User: The target is leucine--tRNA ligase from Euteleostomi: QASERVILHCAEYEDAVATLSIMLAPMAPHIASEIWKGLSHIPNKLCTHHRWDLDVLQQPWPTVDPEYLQQPDIVDMTVLINNKFCGKVGVPQQVARDAEVIRELVLQSKLGSEYLQGRTITKFFLSPRTALVNFLVQE

The starting binder is this nanobody: QVQLVESGGGLVQAGGSLRLSCAASGSDVSNYVMGWYRQAPGKQRELVAAIFNKLPLKYADSVKGRFTLSRDNAKNTVYLQMNSLKPEDTAVYYCNVESENDYWGQGTQVTVSS

Structure prediction before any mutation:
Amino acid sequence: QASERVILHCAEYEDAVATLSIMLAPMAPHIASEIWKGLSHIPNKLCTHHRWDLDVLQQPWPTVDPEYLQQPDIVDMTVLINNKFCGKVGVPQQVARDAEVIRELVLQSKLGSEYLQGRTITKFFLSPRTALVNFLVQE
Amino acid sequence: QVQLVESGGGLVQAGGSLRLSCAASGSDVSNYVMGWYRQAPGKQRELVAAIFNKLPLKYADSVKGRFTLSRDNAKNTVYLQMNSLKPEDTAVYYCNVESENDYWGQGTQVTVSS
Repeated sequence: QASERVILHCAEYEDAVATLSIMLAPMAPHIASEIWKGLSHIPNKLCTHHRWDLDVLQQPWPTVDPEYLQQPDIVDMTVLINNKFCGKVGVPQQVARDAEVIRELVLQSKLGSEYLQGRTITKFFLSPRTALVNFLVQE
Repeated sequence: QVQLVESGGGLVQAGGSLRLSCAASGSDVSNYVMGWYRQAPGKQRELVAAIFNKLPLKYADSVKGRFTLSRDNAKNTVYLQMNSLKPEDTAVYYCNVESENDYWGQGTQVTVSS
């Protein structure tokens, strides 16, 4: 037996391939049909919302789960350079405590390009609960 | 490496005042947000006040107007002046340097009797 845990672990992959085949069908119907045919014959289907008994062109067009349309929470990170306010950079809440990610996000931002590009950063300090980052740069 | 040493806690009657001190060691402490947190029995630890350099950034609504946070850069020490104390202010007060790896003091007990 393939473990039920292994099969469940692959469910998102099965759905992704199935969805890709549906979206490909208007542009490449023979290829999409071949992919779908192969996929539909795999036993023990994990995704139950597809009509595996029907051809790819008979499937409804995919819809986006409304959950994925919601934007992640954004934290306005206050950026200081040499202890002076420089501006704010929006960062995802999920990374707001990760100093290395915050450093890179600020460096890649418009603020980073304008005020940090080409400057030697000697030290970097993140205060995550206050959403404050302080770059010490060489003058 | 940051070390934090709190002092100034104790027993005080309602309406009284206390001044908490947090002496910090470490060359980079002024580049972080520092603050005071408190934890009463059976409650979660909560922010009381936060400061960056000499600029107070926040006060909890329950202490606004009664508590004042300040910093003496020469002594690398943060002070929490607590006036008009209420029994509800009874808690262990913790000094904090806010960073990815947070630095905390051991805490100092403040008890406000009626």

Reply: All structures and binding outcomes here are computed predictions, untested by experiment.

User: With each chain numbered sequentially, what do the binder changes K58Y and E100W do?

Reply: Predicted binding is reduced. K58 only grazes target R129 and T130, while E100 rests on target A99 and hydrogen-bonds to its backbone. Removing the negative charge near target D98 might seem helpful, but the variant cannot be placed confidently, and neither change can be blamed alone.

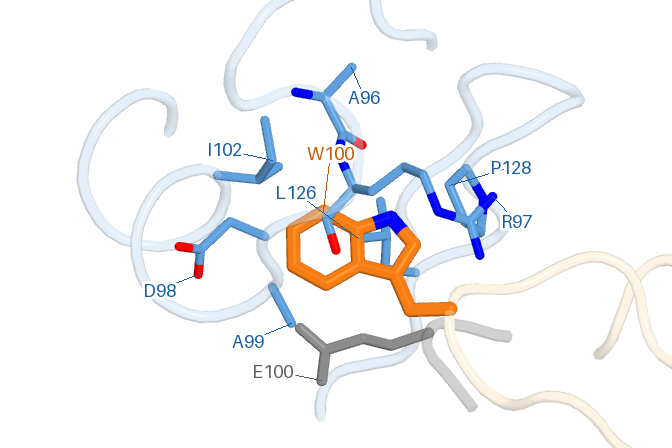
E100W near target D98 and A99, with the old side chain gray, the new one orange and target residues blue. In every panel, a dashed line is a polar contact in that particular model; the text goes by what most predictions agree on, which may be fewer bonds.

User: What about S99F?

Reply: It ranks lower than the starting baseline. S99 lightly touches target R97, L126 and P128, and with phenylalanine no reliable binding arrangement emerges. There may be too little room for a ring.

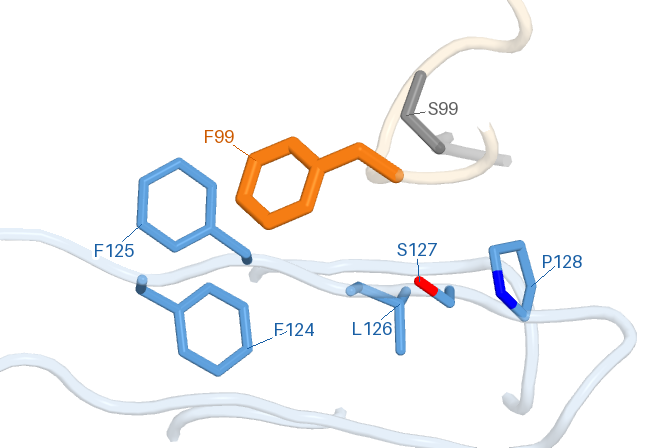
S99F beside target F125, L126 and P128.

User: And D102Y?

Reply: Predicted affinity decreases. D102 forms salt bridges with target R97 and R129. Neutral tyrosine cannot replace that charge pairing, which may explain why the binder's placement becomes uncertain.

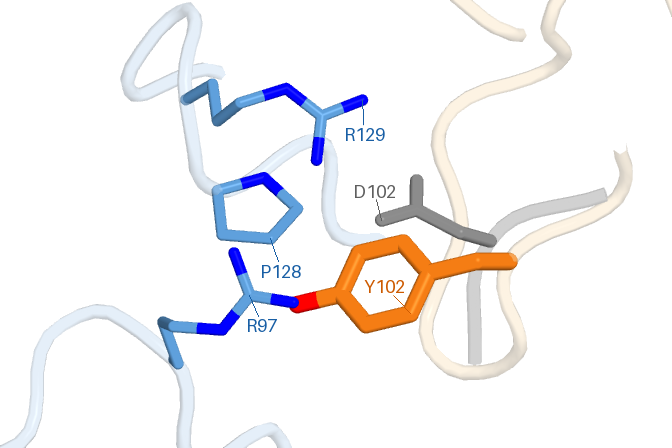
D102Y with target R97, P128 and R129.

User: How do Y32L and E98Y fare together?

Reply: They bring a predicted loss. Y32 lies against target F125, while E98 hydrogen-bonds to target S127, T130 and the backbone of R129 and T130. The variant has no dependable fit. Disrupting that network is a plausible cause, though losing the ring at 32 could also matter.

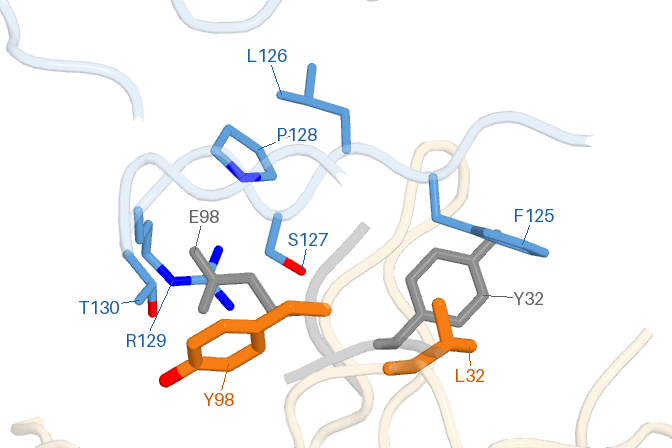
E98Y and Y32L along target F125 to T130.

User: What happens with N31R and S99V?

Reply: The pair is less likely to bind, by the model. N31 hydrogen-bonds to target N83 and touches F125, whereas S99 makes only glancing contact. The long arginine or branched valine may fit poorly, but the complex is too uncertain to tell.

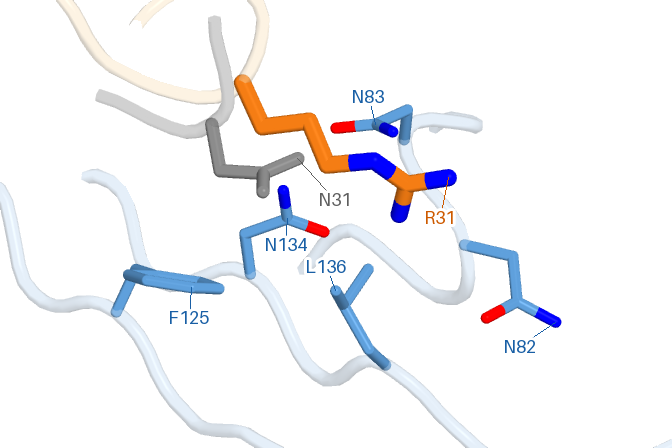
N31R among target N83, F125 and N134.

User: What does V33P do?

Reply: It gives a large predicted gain and becomes the baseline. V33 contacts target S127, T130 and L132, with a backbone hydrogen bond to S127. Proline, which has no backbone NH, keeps only the packing against S127.

Elsewhere, the backbone of binder N31 now bonds to target N134, and binder A50 and L55 meet target T130 and F85, respectively. Binder D28 loses its contacts with target K123 and F125, and E98 stops packing against target T130. Proline may stiffen CDR1 in a shape that seats the binder better.

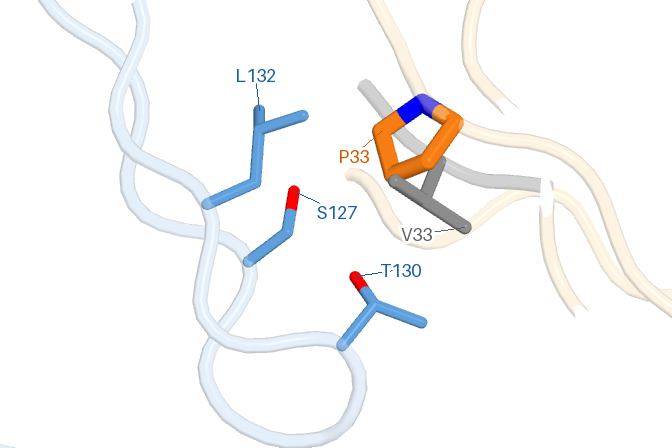
V33P facing target S127, T130 and L132.

User: On that baseline, what about Y32W with P33F?

Reply: Predicted binding is sharply reduced. Y32 and P33 sit against target F125 and S127, respectively, and enlarging both leaves no credible docking. Crowding is a possible reason.

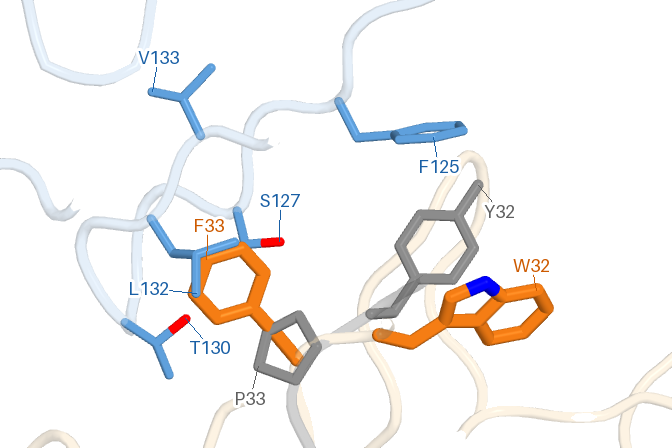
P33F and Y32W near target F125, S127 and L132.

User: And N53H with L57Y?

Reply: This variant ranks far lower. N53 skims target N83, and L57 makes a hydrophobic contact with target L132. Tyrosine might spoil that fit, but the new contacts are unresolved and histidine could contribute too.

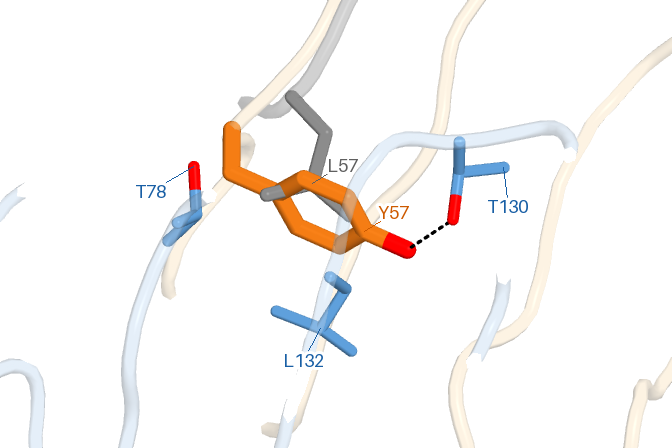
L57Y beside target T78, T130 and L132.

User: How does P33W do alone?

Reply: Predicted affinity decreases steeply. Compact proline tucks against target S127, while tryptophan leaves the binder without a clear placement. Added bulk, lost loop rigidity or both may be responsible.

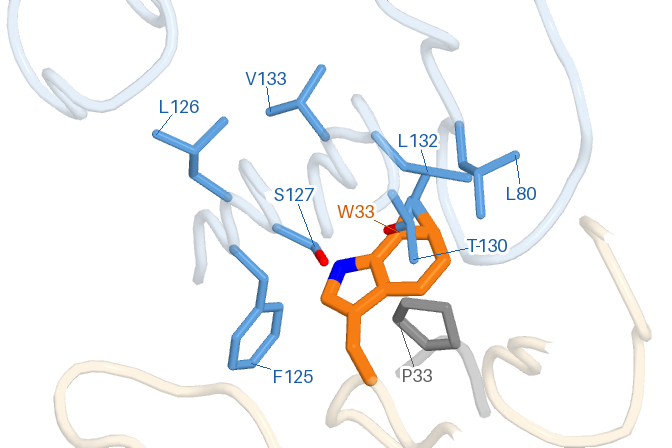
P33W amid target F125, S127, T130 and L132.

User: What about F52L?

Reply: It is a large predicted loss. F52 spans target L80, N83 and L132, and the leucine variant cannot be positioned reliably. Leucine is also hydrophobic, so this patch seems to need the ring's broad face.

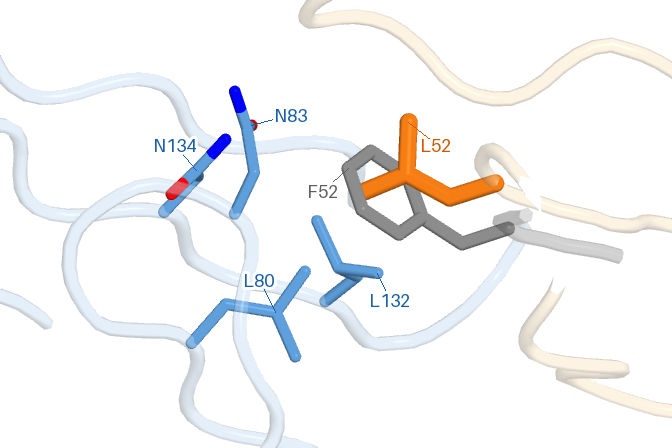
F52L with target L80, N83 and L132.

User: And L55W?

Reply: It ranks lower. L55 packs against target F85, whereas tryptophan merely brushes N83, K84 and F85. Binder D28 regains its salt bridge with target K123, but A50 loses target T130. The larger side chain apparently fits less snugly.

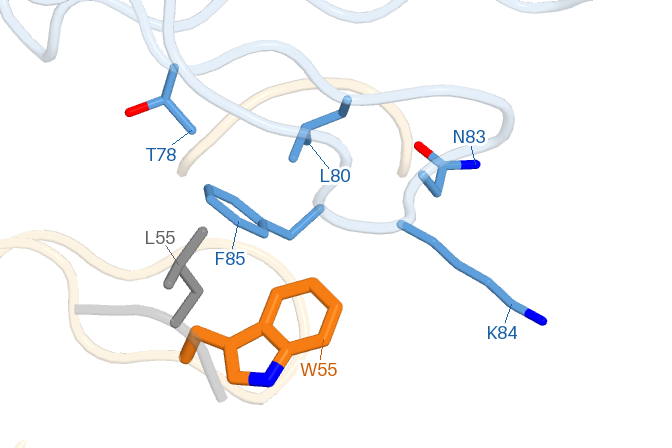
L55W near target N83, K84 and F85.

User: What does Y32F do?

Reply: Predicted binding is improved, so F32 joins P33 in the baseline. Both rings lie against target F125, and the contacts do not explain why removing the hydroxyl helps.

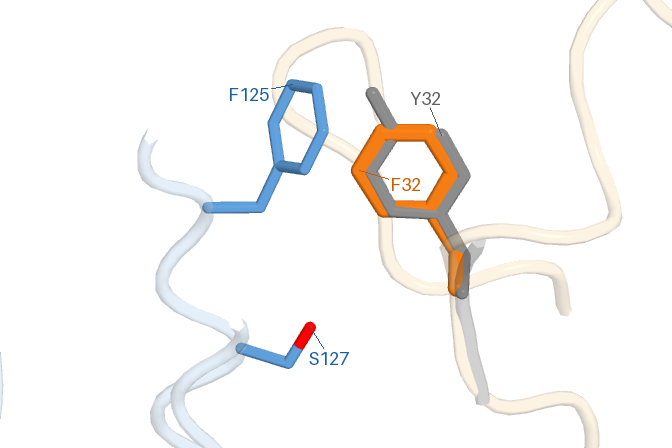
Y32F beside target F125 and S127.

User: How about N31Y with E100P?

Reply: Predicted affinity increases, and both changes carry forward. Y31 trades the hydrogen bond to target N83 for packing, reaches target L136, and keeps the F125 contact and its backbone bond to N134. Position 100 only grazes target F125 before and after. Wider aromatic coverage may help, as may a stiffer CDR3, but this trial cannot separate them.

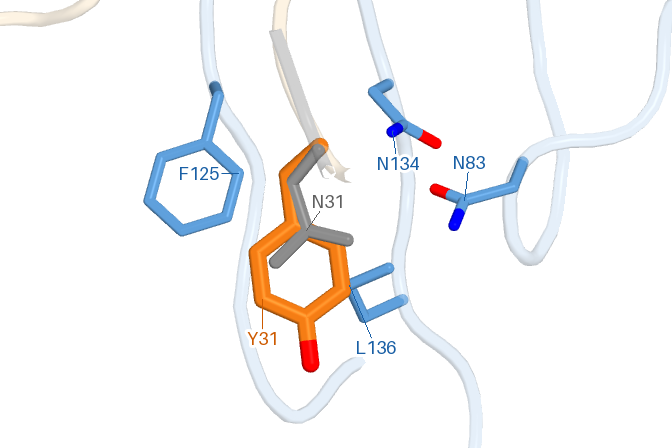
N31Y among target N83, F125, N134 and L136.

User: What happens with P33Y?

Reply: By the model, it is much less likely to bind. Proline's fit against target S127 gives way to an uncertain complex. As with tryptophan, a large ring seems a poor substitute for a compact, rigid residue.

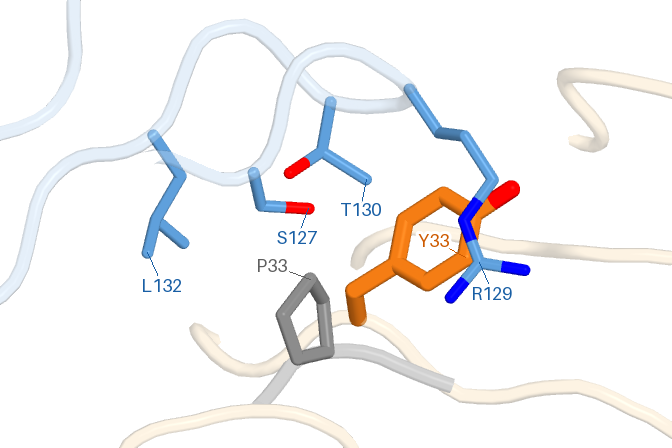
P33Y facing target S127, T130 and L132.

User: And N96P?

Reply: Predicted binding is greatly reduced. N96 hydrogen-bonds to target R129, while proline makes no consistent contact. Binder E98 also loses its hydrogen bonds to target T130, suggesting a distorted CDR3. New packing of D28 against target F125 and P33 against target L132 does not compensate.

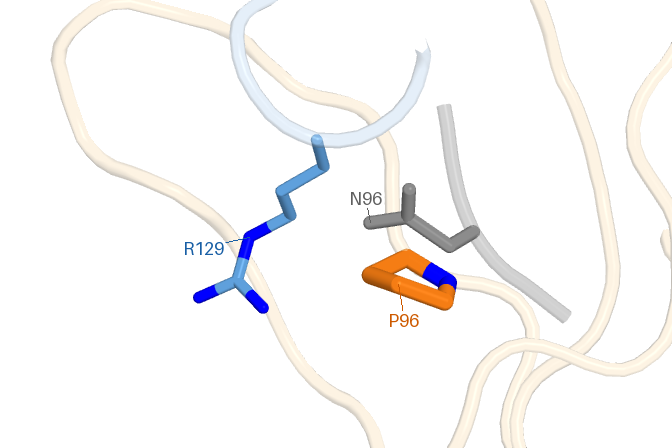
N96P beside target R129.

User: What do Y31F and N53L do together?

Reply: They rank far below the baseline. F31 still covers target N83, F125 and L136, but its backbone bond to N134 is gone. Position 53 skims target N83 either way. The lost bond suggests a shifted loop, which either change could cause.

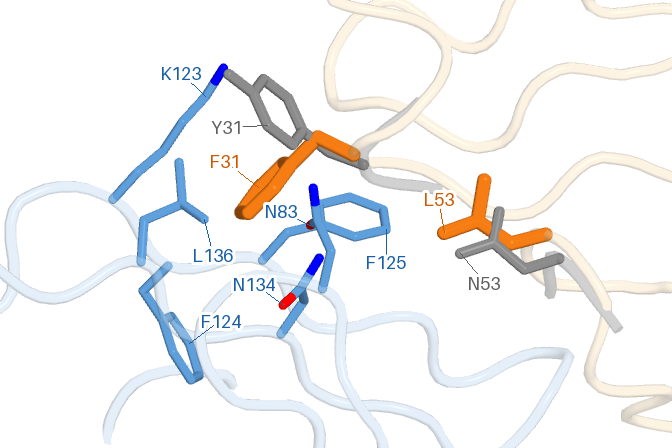
Y31F and N53L near target N83, F125, N134 and L136.

User: Which design is best overall?

Reply: The one carrying N31Y, Y32F, V33P and E100P ranks far higher than the start and has a confidently predicted interface: QVQLVESGGGLVQAGGSLRLSCAASGSDVSYFPMGWYRQAPGKQRELVAAIFNKLPLKYADSVKGRFTLSRDNAKNTVYLQMNSLKPEDTAVYYCNVESPNDYWGQGTQVTVSS

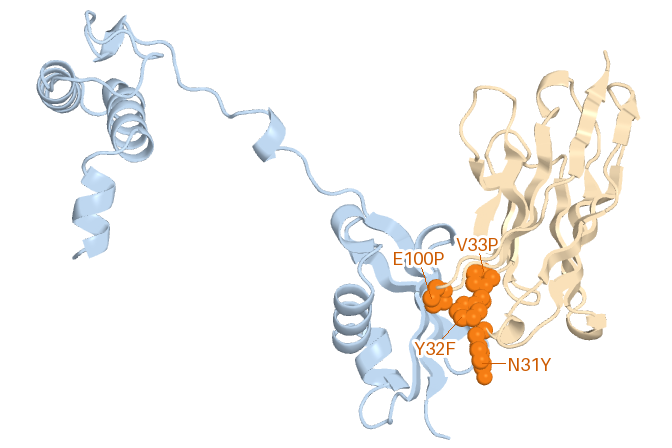
The final complex, with the target pale blue, the binder pale orange and the changed side chains as orange spheres.

User: What does this target want from a binder?

Reply: The predictions favor aromatic Y31 and F32 against target F125, with Y31 also reaching N83 and L136, followed by compact, rigid P33 at target S127. In CDR2, they favor the ring of F52 across target L80, N83 and L132, with leucines at 55 and 57 against target F85 and L132.

Around target R129 and T130, they favor polar partners: binder Y37 and N96 for hydrogen bonds, and acidic E98 and D102 for salt bridges to the arginine. They argue against large rings at binder positions 33, 55 and 99, shrinking F52 to leucine, placing proline at 96, and trading the charge of D102 for tyrosine.